Designing a nanobody against the bacterial UPF0311 protein D2V17_06745

This site on the bacterial UPF0311 protein D2V17_06745 posed a mixed chemical problem. Its strands and proline-rich loops placed hydrophobic side chains among charged ones, so a binder had to cover greasy surface without burying charges unpaired. All structures and binding effects here were computed, not measured.

Target sequence: MVFAGKRLLLAALAAGASAAPAVAQDAPEPGLELLYRSVVTLGPAIEVGETGRGMRRIIPITGGTFEGPAIRGEILPMGWDWQLDRADGCTEIIADYFLRTDDGVVINVVNSGALCRPGEDGTPPPVRTSPVFEAPLGKYAWLSKGGYIGTLGFDPAAAEPAVVITVYRAN

Starting nanobody: EVQLVESGGGLVQAGGSLRLSCAASGSISSVFDTGWYRQAPGKQRVVVASITSGGITDYSNSVKGRFTISRDNAKNTVYLQMNSLKPEDTAVYYCWLLLRNLKEYWGQGTQVTVSS

A model of the two together, with the target as the first chain:
């Protein structure tokens, strides 16, 4: 039984108005809370070339830092973004890399998204990603039980090639 | 660091043609997309045409069929061939380049003026 509380209480007469609040009133409305902001340093691209799925490229991940209210530390200098250029002009991003917390815990992140060309408004679409964490049992195991959204940006203060990745937890 | 240098703008009569060039120099290691924007007096800068590193093109509706974007990878140069020019094409045209790390670069702009 799933629609308890529906105003389908027999719907007295909604005279021509759309019942704007009637749709999906029972659906969760999660917010987003900052998990951390990171600066992820990148190595030179390694071109794989045309494969059966499209043009492939490796972007090495060479280090960085991350900091948030509940977790902070460094990006290990290992891992990569396994990119695929698609026929629609987007590049798929699949970054597989590792965090080490300031108290020494190693956590895997696999972060997926797409970089696409500008639309008619003349700006590149914002890059939104879906990071997935695998943390060892213990202090940070809650990371593996949540849903997350990432954003990508550029930090003009970075001295070397880098991206800014900010991760939010759905609550 | 990347520098973008546009050339080819100028004054032309309606119905005429111009070819813009944008030469890129510096550390251009991982281009995702490049192209042309324009800004008419009193208006916002808007995209005209773009071409990805893989050669996929796109055009604003106002220029489709009249403008052609192309690139010469050996010269690190992107071109905009503008045919059948109209007075409403009058604008400053800016070269634009987006690297895969999301860093953007802009040229200084070149004026195109189409007289009736």
């Amino acid at each position: 039984m799933v629609f308890a509380g529906k105003r389908l209480l027999l719907a007295a007469l909604a005279a021509g108005a759309s019942a704007a609040p009637a749709v999906a009133q029972d659906a969760p409305e999660p917010g987003l809370e900052l998990l951390y902001r990171s600066v992820v340093t990148l190595g030179p691209a390694i071109e794989v070339g045309e494969t059966g799925r499209g043009m492939r490229r490796i972007i090495p991940i060479t280090g960085g830092t991350f900091e948030g209210p509940a977790i902070r530390g460094e990006i290990l200098p290992m891992g990569w973004d396994w990119q695929l250029d698609r026929a629609d002009g987007c590049t798929e991003i699949i970054a597989d890399y590792f965090l080490r917390t300031d108290d020494g815990v190693v956590i895997n992140v696999v972060n997926s998204g797409a970089l696409c060309r500008p639309g008619e408004d003349g700006t590149p679409p914002p890059v939104r990603t879906s990071p997935v964490f695998e943390a060892p049992l213990g202090k940070y195991a809650w990371l593996s039980k949540g849903g997350y959204i990432g954003t990508l940006g550029f930090d003009p203060a970075a001295a070397e090639p880098a991206v800014v990745i900010t991760v939010y937890r759905a609550n | 660091e990347v520098q973008l240098v546009e050339s080819g703008g100028g004054l032309v009569q309606a119905g005429g043609s111009l070819r813009l060039s944008c030469a890129a120099s510096g550390s251009i290691s991982s281009v995702f997309d490049t192209g042309w924007y324009r800004q008419a007096p009193g208006k916002q800068r808007v995209v005209v045409a773009s071409i990805t590193s893989g050669g996929i093109t796109d055009y604003s509706n106002s220029v489709k069929g009249r403008f052609t974007i192309s690139r010469d990878n050996a010269k690190n140069t992107v071109y905009l061939q503008m045919n059948s020019l109209k007075p409403e094409d009058t604008a400053v045209y800016y070269c634009w380049l987006l690297l895969r790390n999301l860093k953007e670069y802009w040229g200084q702009g070149t004026q195109v003026t189409v007289s009736s």

Numbering runs sequentially along each chain, without an antibody scheme. Each variant was built on, and compared with, the baseline, meaning the best design so far.

1. F32W+N101D altered CDR1 Phe32, which rested on target Thr91, Leu115 and Cys116, and CDR3 Asn101, which grazed target Leu42, Phe154, Ala162 and Val163. The variant was predicted to bind more loosely and was dropped. It had no reliable pose. Either the larger ring or a charge beside hydrophobic residues could have been responsible.

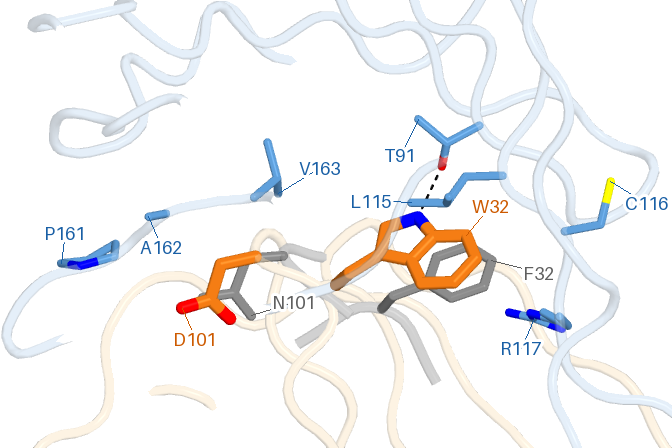
F32W+N101D near target Leu115, Cys116 and Val163, with old side chains gray, new ones orange and target residues blue. Throughout, dashed lines are the polar contacts of just the one model drawn; the description keeps to bonds found in a majority of the models.

2. T52S+L98W changed CDR2 Thr52, which skimmed target Gly89 and Arg117, and CDR3 Leu98, which just reached target Pro124. Predicted binding increased, and this became the baseline. Trp98 lay against target Leu115, Pro118 and Pro124, while binder Ser52 and Asp33 settled against Arg117. The broad indole plausibly filled a hydrophobic gap, though this variant could not separate the two substitutions.

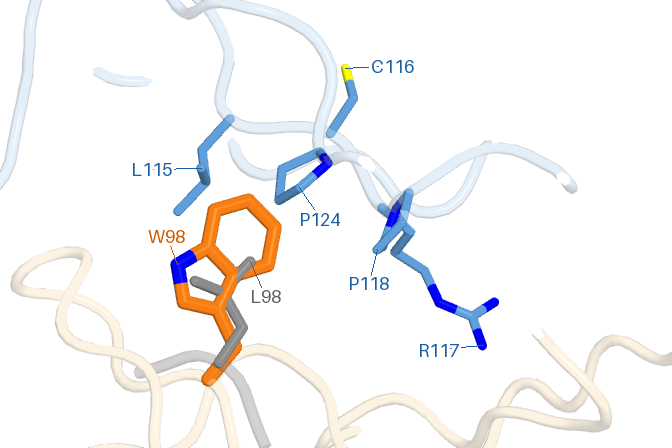
L98W beside target Leu115, Pro118 and Pro124.

3. K103I replaced a CDR3 lysine that leaned on target Phe154. Introducing it sharply decreased predicted affinity, and Lys103 stayed. No dependable pose emerged. Lysine can lay its flexible chain along a ring while keeping its charge in water, which branched isoleucine perhaps could not imitate.

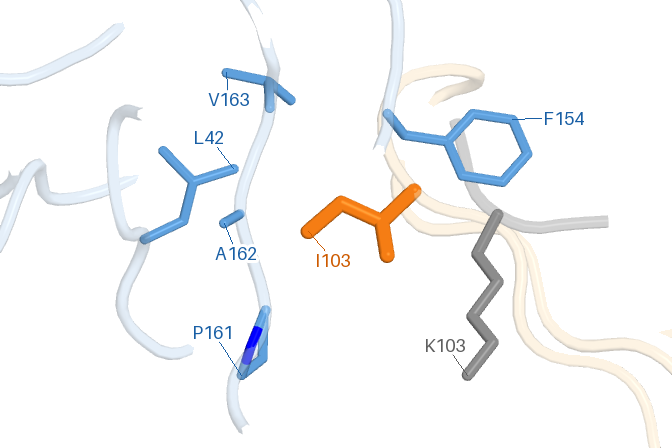
K103I near target Phe154 and Pro161.

4. D33N+L102Y changed CDR1 Asp33, salt-bridged to target Arg117, and CDR3 Leu102, nestled against target Leu115, Leu152 and Gly153. What followed was a large predicted impairment, so neither was kept. The binder could not be placed with confidence. Losing the charge pair or forcing a phenol into the hydrophobic patch could each explain it.

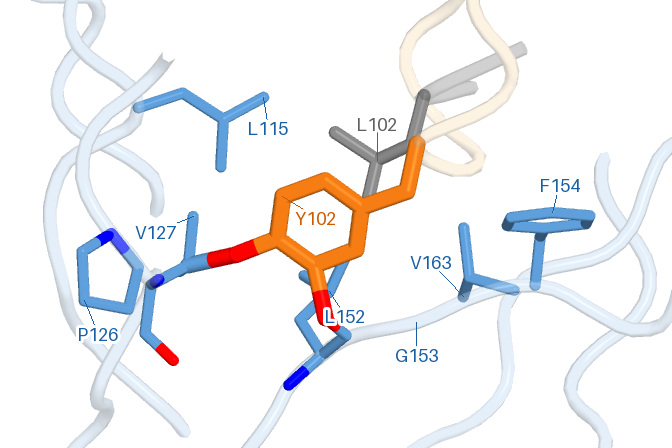
L102Y among target Leu115, Leu152 and Gly153.

5. S29W enlarged a CDR1 serine that had no consistent contact with the target. It seemed to hurt modelled binding and was set aside. The binder adopted a different pose, in which Trp29 also lacked a steady partner, so its contacts did not explain the loss.

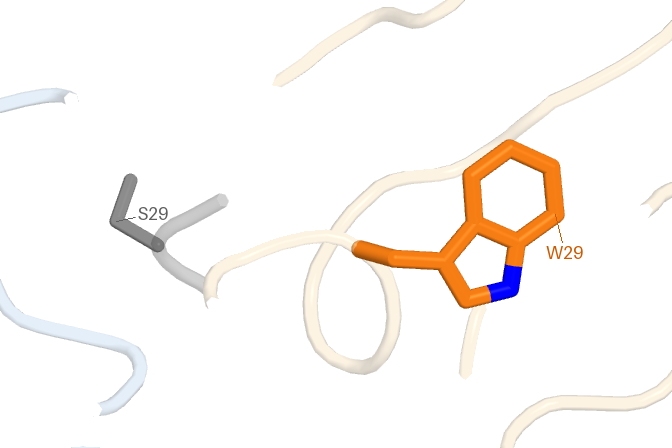
S29W with the old binder overlaid on the new pose and no target residue near enough to draw.

6. R100P removed a CDR3 arginine that formed a salt bridge with target Asp85, hydrogen-bonded to Thr91 and lay against Arg57 despite their like charges. The substitution strongly disfavored predicted binding and was rejected. No trustworthy pose remained. Proline could not supply those polar bonds and may also have distorted the loop.

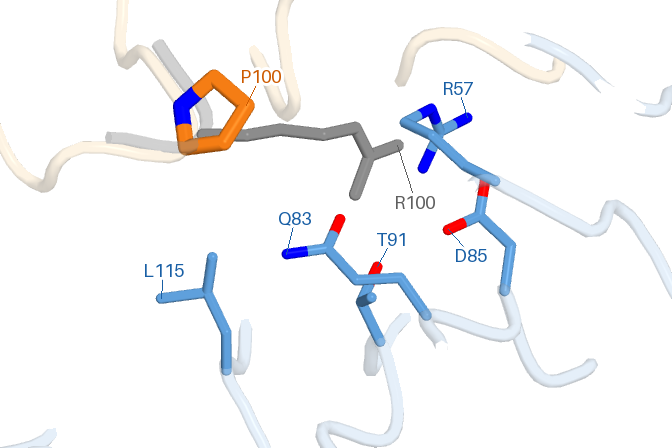
R100P overlaid on the earlier pose, near target Arg57, Asp85 and Thr91.

7. D58N+L102F changed CDR2 Asp58, which brushed target Arg117, and Leu102 in its Leu115, Leu152 and Gly153 patch. This sequence was expected to bind more loosely, and the baseline stood. Asn58 only grazed target Arg117 and Pro118. Phe102 kept Leu115 and Leu152 but traded Gly153 for Val163. The ring may have fitted less well, although the lost charge could also have mattered.

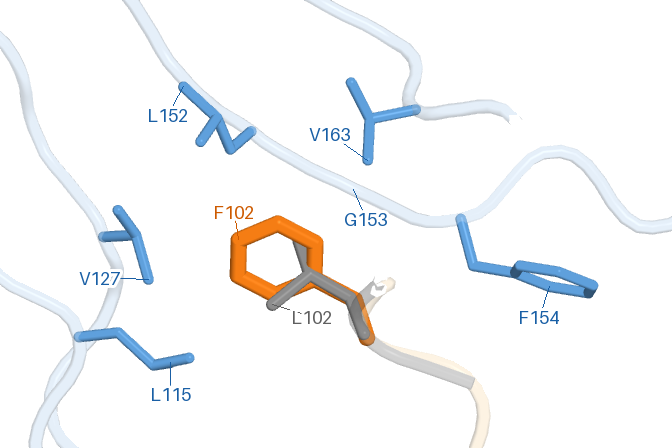
L102F among target Leu115, Leu152 and Val163.

8. R100A+L102F paired that phenylalanine with truncation of Arg100, the partner of target Arg57, Asp85 and Thr91. Predicted binding decreased, and both were discarded. The pose was uncertain. Losing the arginine's polar bonds was a plausible cause, but Phe102 confounded the comparison.

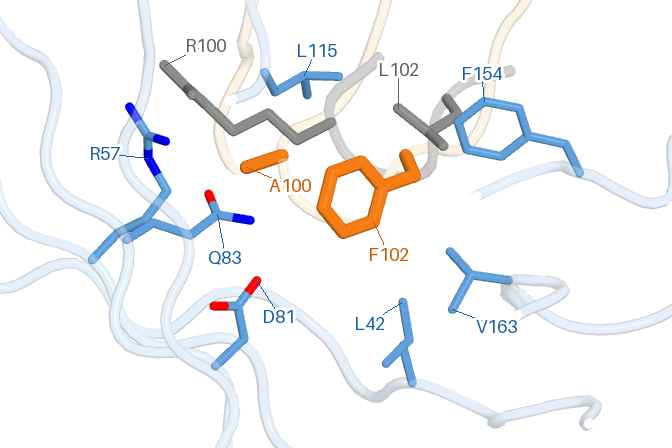
R100A+L102F near target Arg57, Leu115 and Val163.

9. I56E+N101V changed CDR2 Ile56, whose backbone hydrogen-bonded to target Arg117, and Asn101, loosely touching target Leu42, Phe154, Pro161, Ala162 and Val163. Introducing them greatly lowered predicted affinity, so neither was retained. No credible pose was found. Glutamate could in principle keep a backbone bond, and valine might have suited those neighbors, so the contacts left the loss unexplained.

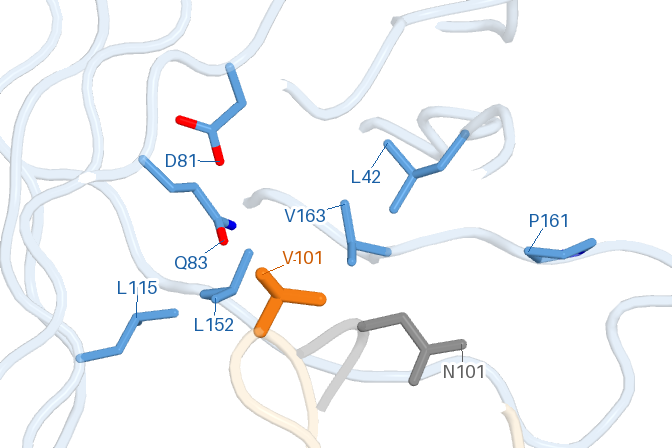
N101V near target Leu42, Pro161 and Val163.

10. D58I put a hydrophobic side chain where Asp58 made only glancing contact with target Arg117. The predicted result was enhanced binding, and this became the baseline. Ile58 pressed against Arg117, suggesting that covering the arginine was worth more here than a nearby negative charge. Binder Lys64 gained a salt bridge to target Glu120, binder Val47 shifted from Glu120 to Pro118, and binder Tyr37 lost target Gly122.

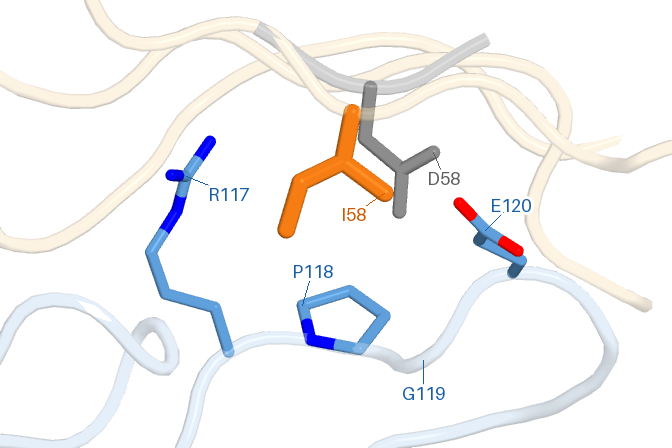
D58I beside target Arg117 and Pro118.

11. D33E lengthened the acid that lay against target Arg117 and paired with its charge. It appeared to hurt predicted binding, so Asp33 stayed for now. Glu33 kept the bridge and reached target Pro118. Binder Tyr37 regained its hydrogen bond to the Gly122 backbone and Ile56 leaned on Arg117, but binder Ser50 lost a hydrogen bond to Arg117 and Val47 left Pro118. These exchanges gave no clear explanation.

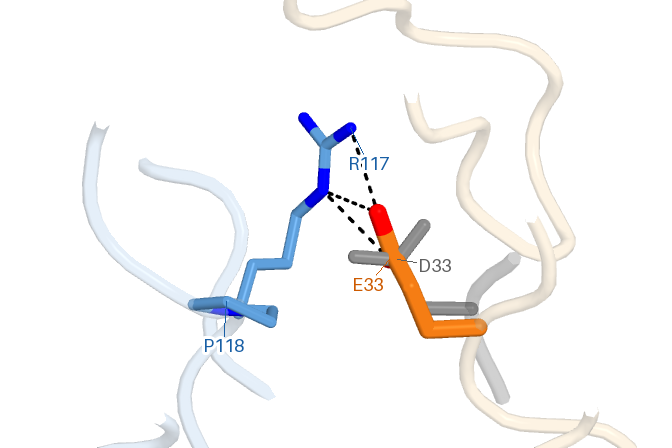
D33E beside target Arg117 and Pro118.

12. N101K placed a long cation where Asn101 lightly touched target Phe154, Ala162 and Val163. It strongly disfavored computed binding and was dropped. The pose could not be trusted. Since the aspartate and valine variants also lost, albeit alongside other substitutions, this spot may have needed a small, neutral, polar side chain.

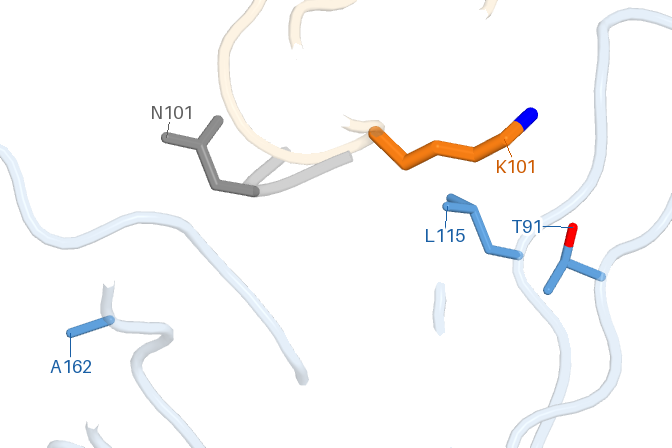
N101K overlaid on the earlier pose, near target Thr91, Leu115 and Ala162.

13. S29W+D33E combined substitutions at Ser29, still without a steady partner, and Asp33, still bridged to target Arg117. The sequence was predicted to bind more tightly and became the baseline. Trp29 now covered target Leu42, Ile59 and Pro161 and hydrogen-bonded to the Gly43 backbone. Glu33 kept the bridge and touched Pro118. The surrounding contacts shifted much as in variant 11, and binder Lys64 lost target Glu120. Compared with that variant, the gain pointed to Trp29. Its different behavior in variant 5 could have reflected the absence of Glu33, Ile58 or both.

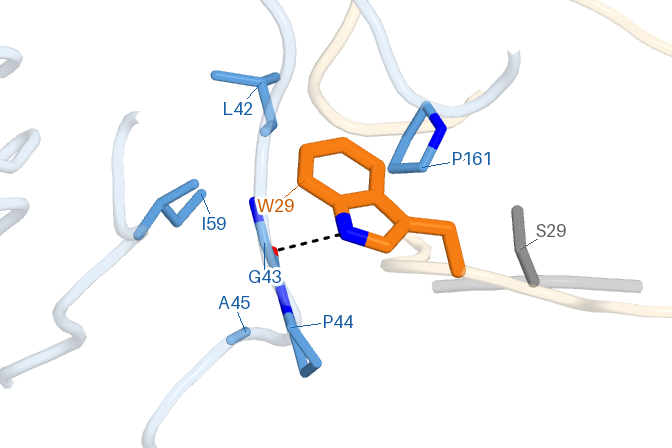
S29W beside target Leu42, Gly43, Ile59 and Pro161.

14. F32Y added a hydroxyl to Phe32, which now sat against target Leu115, Cys116 and Arg117. Predicted binding fell, and Phe32 stayed. Tyr32 kept those contacts and added hydrogen bonds to the backbone of target Gly89, Leu115 and Arg117. Those bonds perhaps failed to repay the cost of stripping water from the hydroxyl.

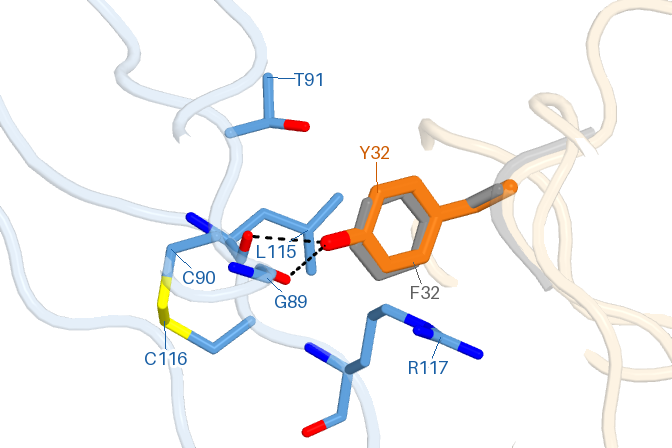
F32Y near target Gly89, Leu115, Cys116 and Arg117.

15. W98L restored leucine where Trp98 spanned target Leu115, Pro118 and Pro124. The reversion decreased predicted affinity, so Trp98 remained. Leu98 reached only Pro124, while binder Leu102 lost target Gly153 and binder Lys103 lost target Glu160. This isolated the tryptophan's contribution and suggested that it also steadied the rest of CDR3.

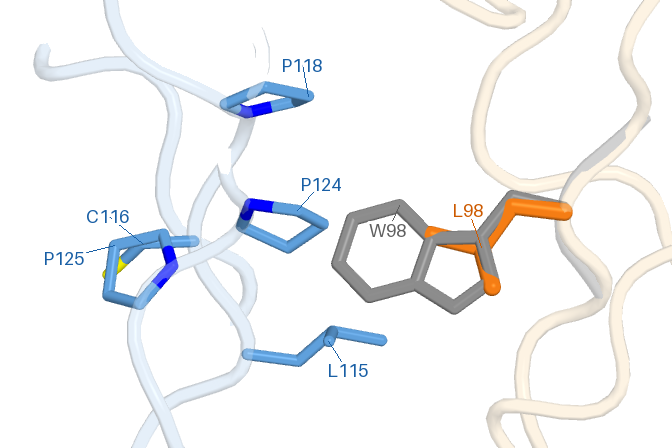
W98L near target Leu115, Pro118 and Pro124.

The best design was variant 13, carrying S29W+D33E+T52S+D58I+L98W. It had a confidently modelled interface and was predicted to bind far better than the starting nanobody.

Final sequence: EVQLVESGGGLVQAGGSLRLSCAASGSIWSVFETGWYRQAPGKQRVVVASISSGGITIYSNSVKGRFTISRDNAKNTVYLQMNSLKPEDTAVYYCWLWLRNLKEYWGQGTQVTVSS

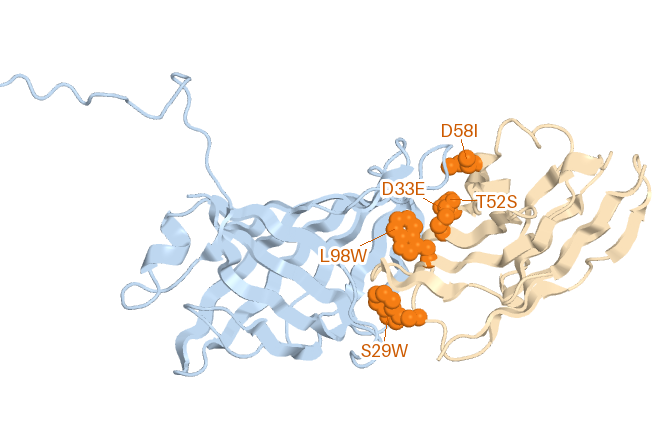
The final complex, with the target pale blue, the binder pale orange and side chains that differ from the start as orange spheres.

The predictions favored broad hydrophobic coverage. Binder Trp98 spanned target Leu115, Pro118 and Pro124, flanked by Phe32 on Leu115 and Cys116 and by Leu102 on Leu115, Val127, Leu152 and Gly153. Binder Trp29 claimed the patch around target Leu42, but only in the design with Glu33 and Ile58. Target Arg117 was best served by an acid at binder position 33, with Ser52, Ile56 and Ile58 around it.

In CDR3, the predictions favored keeping Arg100 for its hydrogen bond to target Thr91, Asn101 for its eventual bond to the target Ala162 backbone, and Lys103 for target Phe154 and Glu160. They argued against a hydroxyl on Phe32, shrinking Trp98, proline at 100, lysine at 101 and isoleucine at 103. Aromatic rings at 102 also looked unpromising, though they were only tried alongside other substitutions.